# Nanobody substitutions against a rhodanese-like protein

The target is a rhodanese-like domain-containing protein from Bacteroidota.

Target sequence: MITEESLRQFGVLIHEVRNVSSDEALALLSDGAVILDVRPLFESEYRRFDVKDVIYAPAEGYEYWVKNLPFDRCLIVADASGLKSRTIASRLLADGFRMVVNLSGGLVDWERRGAPVIVDKSKQLMGSCLCQLKPFYYKKRRE

Starting nanobody, numbered sequentially along the chain: QVQLQESGGGLVQAGGSLRLSCAASGNSSVLNVAGWYRQAPGKEREFVAAILVRDIKFYADSVKGRFTISRDNAKNTVYLQMNSLKPEDTAVYYCASPKYDYWGQGTQVTVSS

Here is the predicted structure of the unmutated complex.
Amino acid sequence: MITEESLRQFGVLIHEVRNVSSDEALALLSDGAVILDVRPLFESEYRRFDVKDVIYAPAEGYEYWVKNLPFDRCLIVADASGLKSRTIASRLLADGFRMVVNLSGGLVDWERRGAPVIVDKSKQLMGSCLCQLKPFYYKKRRE
Amino acid sequence: QVQLQESGGGLVQAGGSLRLSCAASGNSSVLNVAGWYRQAPGKEREFVAAILVRDIKFYADSVKGRFTISRDNAKNTVYLQMNSLKPEDTAVYYCASPKYDYWGQGTQVTVSS
């Protein structure tokens, strides 16, 4: 079981956010962690982490989905490159979550290092359809 | 040094209610993130409820709809209102501020049929 103490053995702490590699993330996932994929749903429907426990929570919907997160599990926050996901990880820590890490380099580095990925090429051609998903419209532009 | 003191445990019949309290000693913000955990004899300690900054609240599935966590910042106290108690809720209940690794001594809750 992952604890705050055991989590200190992983990764590198940068500005109070712990950053883990794909190898470390896979080890954490085998111990009950869950990936929190904060990319737009358009991206995750096309190309996503091939692991069992993923929560799809686009960053713009934070105030809506944060109430539904598993409080007692380790969250591996991830996006395409590891940059915006680190901001979300910091926000979760400030809200009081105890076991939060960022995936260094995001899905790009994950795939480059050979970690498992699902690609659904049929969703690449349906990009315009994904723009109608509610997470993309939590905060509509005013005209 | 911070001490957490639970109170409100006891013996209650199934269907009854209890209110647990957890007070933090001193001038401390350790209850800004607080939780309740429980341990029945021979079992692992399990999560019951948590209250976070901005009053974001979480409950274990087994207690949702029956238990309510709340906080009174003026009294530096966190509460667990337990309604519709079942024999399966029998355990020692611990107040915690897990971020700072502070734990209370525990209070026994026994639910009889």

All structures and binding effects described here were predicted by computer, and none was measured.

## 1. Val53 to Leu

The first variant changed Val53, in the binder's CDR2, to the longer Leu. The starting design, the initial baseline, could not be placed reliably on the target, so Val53 had no known partners.

The variant was a poorer predicted binder and was dropped. Its placement was also uncertain, leaving no contacts to explain the loss.

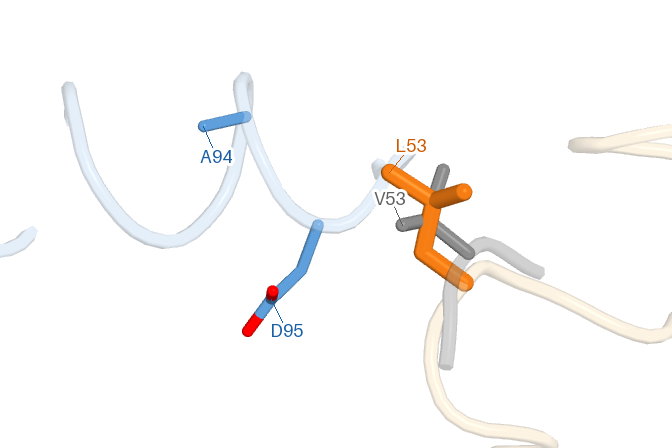
Val53 to Leu near target Ala94 and Asp95, with the old side chain gray, the new one orange and target residues blue. Throughout, dashed lines are the polar contacts of just the one model drawn; the text counts only contacts that most of the models share.

## 2. Arg54 to Lys

Next door in CDR2, Arg54, whose partners were likewise unknown, became Lys.

This variant scored below the baseline and was set aside. Lys keeps the positive charge with fewer hydrogen-bond donors, but without a dependable pose that difference could not be tied to the result.

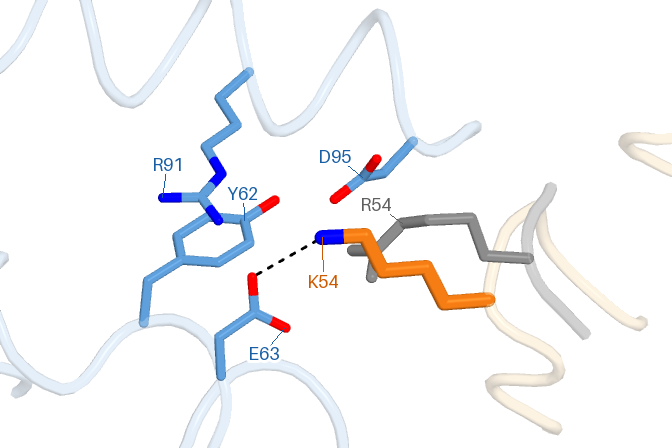
Arg54 to Lys near target Tyr62, Glu63, Arg91 and Asp95.

## 3. Pro98 to Gln

In the binder's CDR3, Pro98 had no established contacts and was replaced by the flexible, polar Gln.

Predicted binding was about the same, so the baseline stayed. The nanobody still found no well-defined position on the target.

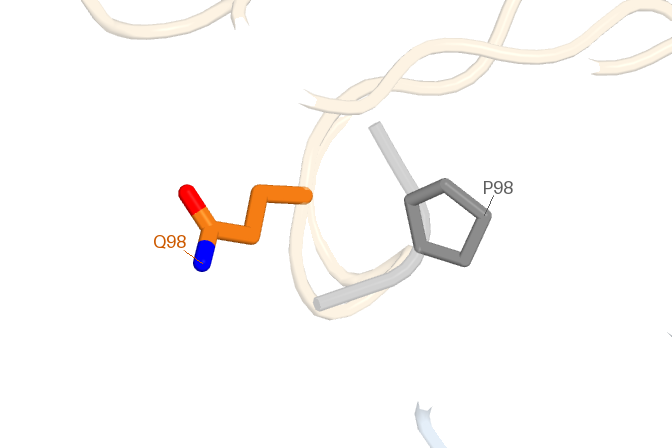
Pro98 to Gln, with the old binder laid onto the new pose and no target residue close enough to draw.

## 4. Leu52 to Ile

Leu52 of CDR2, also without known partners, was exchanged for its isomer Ile.

The variant was a better predicted binder and became the baseline. A credible pose emerged, with Ile52 against target Phe71, Asp95, Gly96 and Phe97. Ile branches closer to the backbone than Leu, which may suit this largely nonpolar patch at the end of a helix.

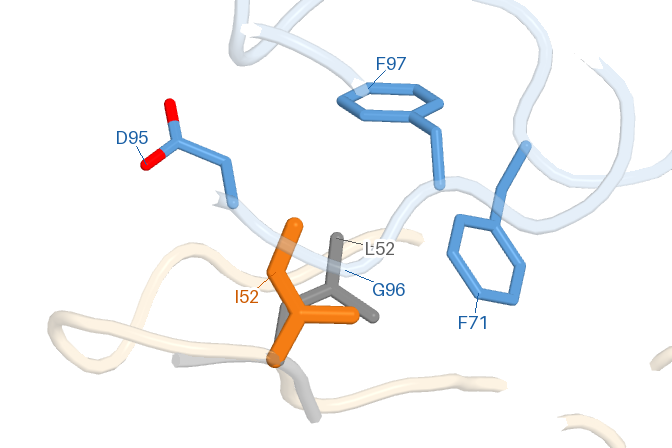
Leu52 to Ile among target Phe71, Asp95, Gly96 and Phe97.

## 5. Ala50 to Ile and Arg54 to Lys

Two CDR2 substitutions came together, Ala50 to Ile and Arg54 to Lys. Ala50 rested on target Phe71. Arg54 formed salt bridges with target Glu63 and Asp95, while lying near the like-charged Arg91.

The pair scored below the baseline and was discarded. The pose became uncertain again. Ile may have crowded Phe71, and Lys had already fared poorly alone, but this variant could not separate their effects.

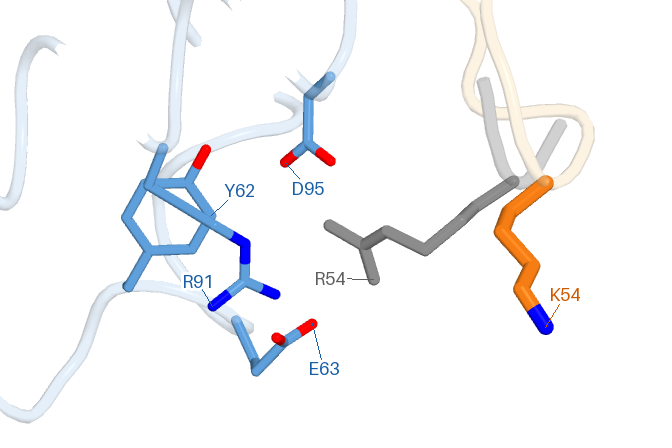
Arg54 to Lys near target Tyr62, Glu63, Arg91 and Asp95, with the variant laid onto the earlier design's pose.

## 6. Phe58 to Tyr and Pro98 to Tyr

Phe58 in CDR2 and Pro98 in CDR3 both became Tyr. Phe58 lay against target Lys67, Phe71 and Phe97, and the binder's Pro98 touched the target's Arg98.

The result was a much poorer predicted binder with no reliable pose, and neither substitution was kept. A hydroxyl at 58 may be costly to bury among aromatic rings, or Tyr may be too bulky at 98.

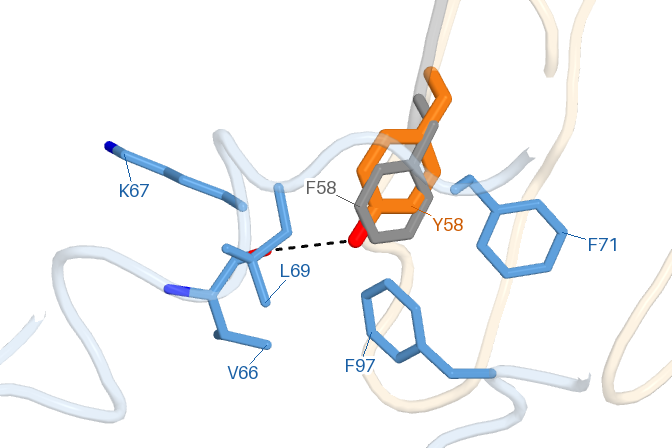
Phe58 to Tyr near target Val66, Lys67, Leu69, Phe71 and Phe97.

## 7. Arg54 to Ile and Lys99 to Ile

Ile replaced both Arg54 in CDR2 and Lys99 in CDR3. Arg54 held its salt bridges to target Glu63 and Asp95, whereas Lys99 only grazed target Glu4, Leu93 and Arg98.

This variant fell far below the baseline in predicted binding and was dropped. It could not be docked with any certainty. A purely nonpolar side chain at 54 may sit badly among charged target residues, though the change at 99 could also be responsible.

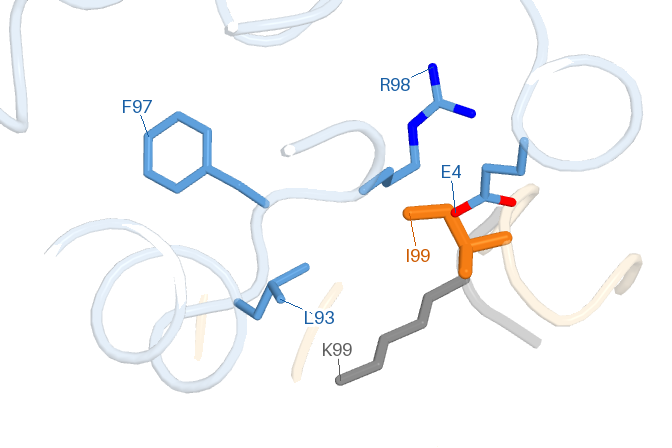
Lys99 to Ile near target Glu4, Leu93, Phe97 and Arg98, with the variant laid onto the earlier design's pose.

## 8. Val53 to Asp and Lys99 to Glu

The binder's Val53 became Asp and its Lys99 became Glu. Val53 leaned on target Asp95 and shared a backbone-to-backbone hydrogen bond with it. Lys99 brushed target Glu4, Leu93 and Arg98.

The variant scored far below the baseline, which was retained. No trustworthy pose remained. Repulsion is a plausible cause, since the new carboxylates would lie near the target's Asp95 and Glu4.

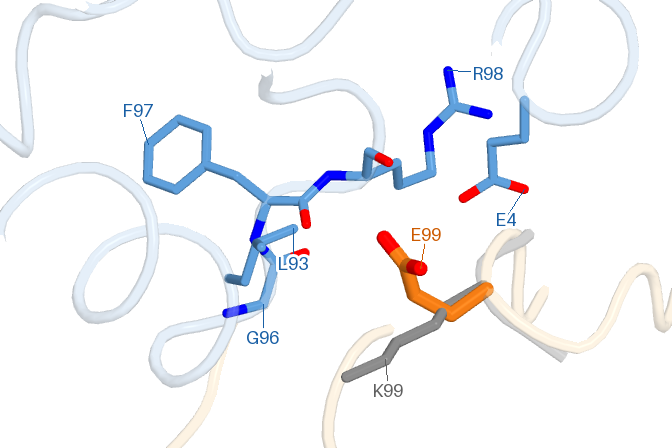
Lys99 to Glu near target Glu4, Leu93, Gly96, Phe97 and Arg98, with the variant laid onto the earlier design's pose.

## 9. Asn32 to Lys and Pro98 to Leu

Asn32 in CDR1, which had no persistent target contact, became Lys. The binder's Pro98, resting on the target's Arg98, became Leu.

Together they made a better predicted binder, and both were carried forward. Leu98 still touched target Arg98 and also reached Phe71, while Lys32 made no lasting contact. The added nonpolar packing is a likely explanation, although neither substitution was tested alone.

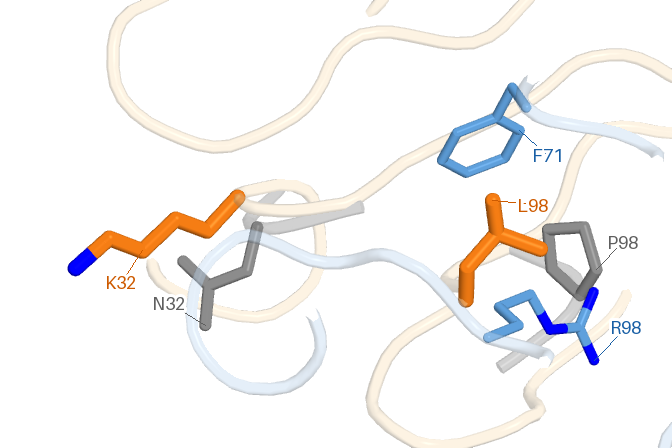
Pro98 to Leu and Asn32 to Lys, with target Phe71 and Arg98.

## 10. Leu31 to Phe

Leu31, a CDR1 residue that did not consistently touch the target, was changed to the aromatic Phe.

The variant scored above the baseline and replaced it. Phe31 had no stable partner on the target either, so the contacts did not explain the gain.

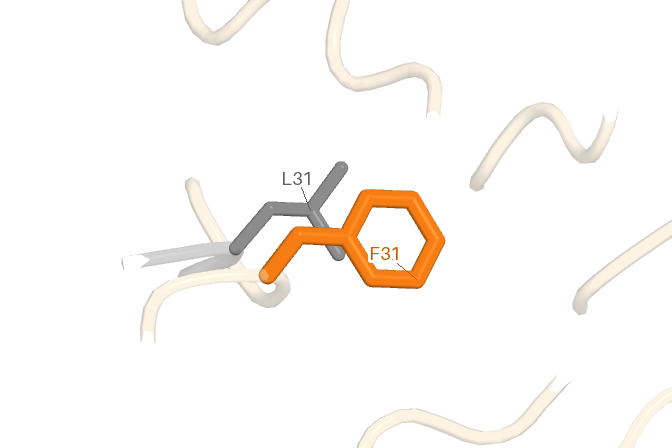
Leu31 to Phe, with no target residue close enough to draw.

## 11. Ala50 to Ile

Ala50 to Ile in CDR2 was now tried alone. The methyl group of Ala50 sat against target Phe71.

This was a far poorer predicted binder, and Ala stayed. As in variant 5, the pose was lost, but here Ile50 was the only change. The space beside Phe71 probably could not hold a larger, branched side chain.

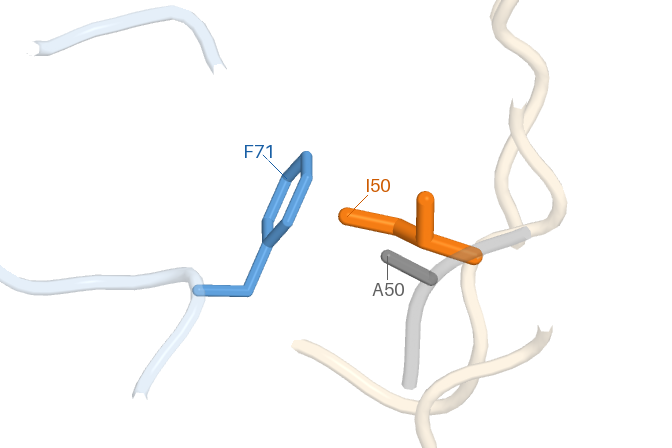
Ala50 to Ile beside target Phe71.

## 12. Ile52 to Leu

Ile52 in CDR2, in contact with target Phe71, Asp95, Gly96 and Phe97, was returned to Leu.

The reversion scored below the baseline, so Ile remained. Leu touched the same four residues. Ile had now been favored in two backgrounds, which suggested that side-chain shape mattered even when the partners were identical.

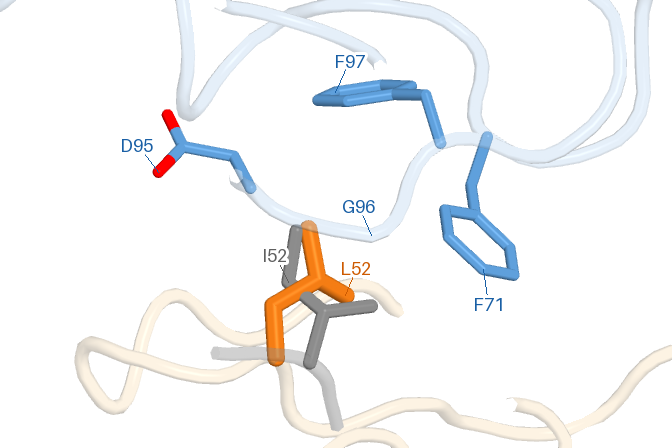
Ile52 to Leu among target Phe71, Asp95, Gly96 and Phe97.

## 13. Leu98 to Phe

The binder's Leu98, which lay against target Phe71 and Arg98, was enlarged to Phe.

A poorer predicted binder resulted, and Leu was kept. Phe reached the same two partners, so the contacts alone gave no reason. A rigid ring may fit here less well than Leu, consistent with the outcome of variant 6, which carried Tyr98.

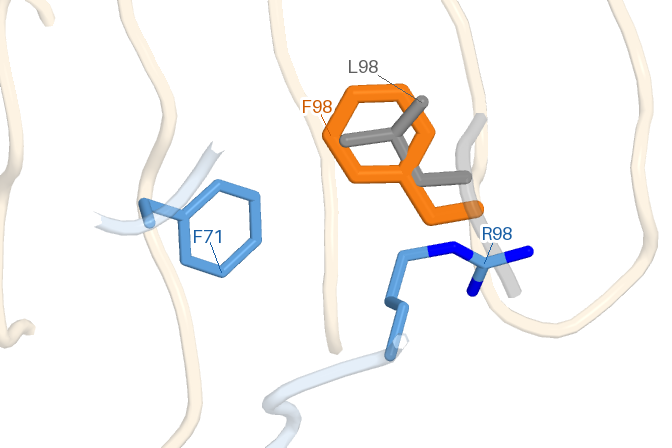
Leu98 to Phe beside target Phe71 and Arg98.

## 14. Val30 to Ala and Lys99 to Trp

Val30 in CDR1 became Ala, and Lys99 in CDR3 became Trp. Neither old residue kept regular contact with the target in this baseline.

The variant was a better predicted binder and became the new baseline. Trp99 settled onto target Gly96, while Ala30 found no partner. Glycine leaves its backbone exposed, which may suit a broad, flat ring better than the Ile or Glu tried earlier. A contribution from Ala30 could not be excluded.

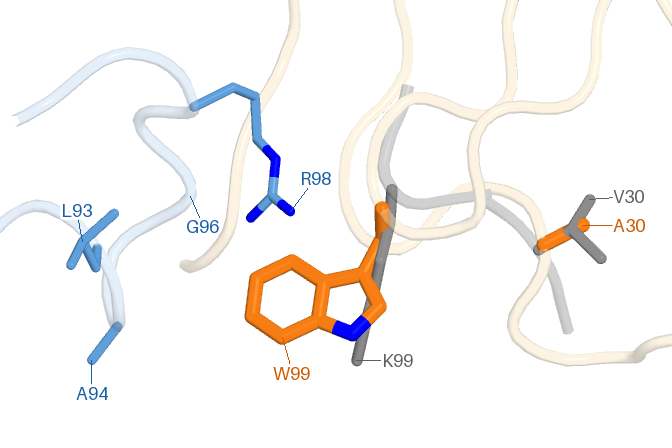
Lys99 to Trp and Val30 to Ala, with target Leu93, Ala94, Gly96 and Arg98.

## 15. Ser29 to Asp, Val53 to Arg and Arg54 to His

Ser29 in CDR1 became Asp, while in CDR2 Val53 became Arg and Arg54 became His. Ser29 had no lasting target contact. Val53 touched target Asp95 and hydrogen-bonded to it through the backbone, and Arg54 formed salt bridges with target Glu63 and Asp95.

The combination scored above the baseline and was adopted. Arg53 preserved both interactions with Asp95, His54 only skimmed that residue, and Asp29 made no regular contact. The Arg54 salt bridges were thus dispensable in this setting. Arg53 may have compensated by keeping positive charge near Asp95, but no single substitution could be credited.

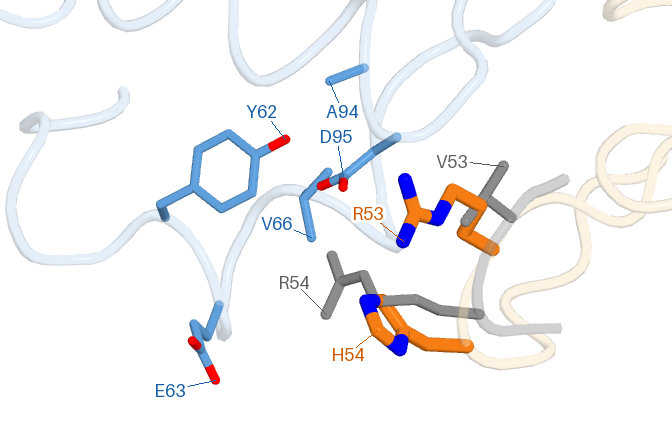
Val53 to Arg and Arg54 to His near target Tyr62, Glu63, Val66, Ala94 and Asp95.

## What the predictions favor for this target

Variant 15 was the best design overall, a far better predicted binder than the start, with a confidently modelled interface.

Final sequence: QVQLQESGGGLVQAGGSLRLSCAASGNSDAFKVAGWYRQAPGKEREFVAAIIRHDIKFYADSVKGRFTISRDNAKNTVYLQMNSLKPEDTAVYYCASLWYDYWGQGTQVTVSS

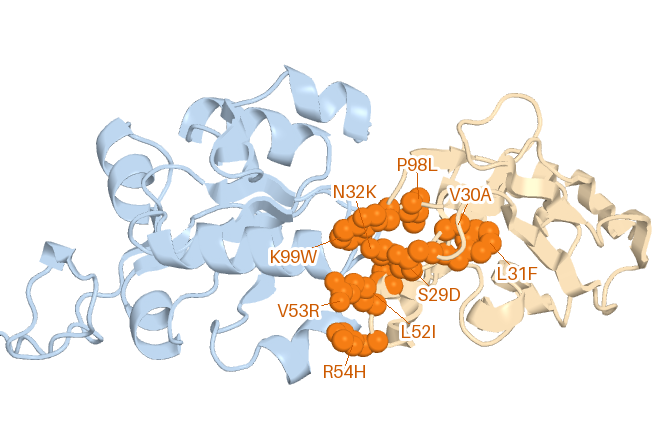
The whole final complex, with the target pale blue, the binder pale orange and side chains that differ from the start as orange spheres.

The predictions favored nonpolar packing around the target's loop residue Phe71, which was contacted by the binder's Phe47, Ala50, Ile52, Phe58 and Leu98. Position 50 did best small, 52 preferred Ile to Leu, and 98 preferred Leu to Phe. The binder's Phe58 also met target Phe97 and joined Ile56 against target Lys67, while framework Phe47 reached target Asp72.

The other anchor was the target's stretch from Ala94 to Phe97, where a helix runs into a loop. The binder's Val33, Ile52 and Trp99 covered Gly96, and Trp99 also touched Ala94. Arg53 held the backbone hydrogen bond to target Asp95, with the polar His54 beside it. The CDR1 substitutions at 29 to 32 were retained without any contact to explain them.

The predictions argued against Ile at binder position 50, Leu at 52 or 53, Lys at 54 and Phe at 98. Tyr at 58 or 98, Ile at 54 or 99, and acidic residues at 53 or 99 also deserve caution, although they were tested only in pairs.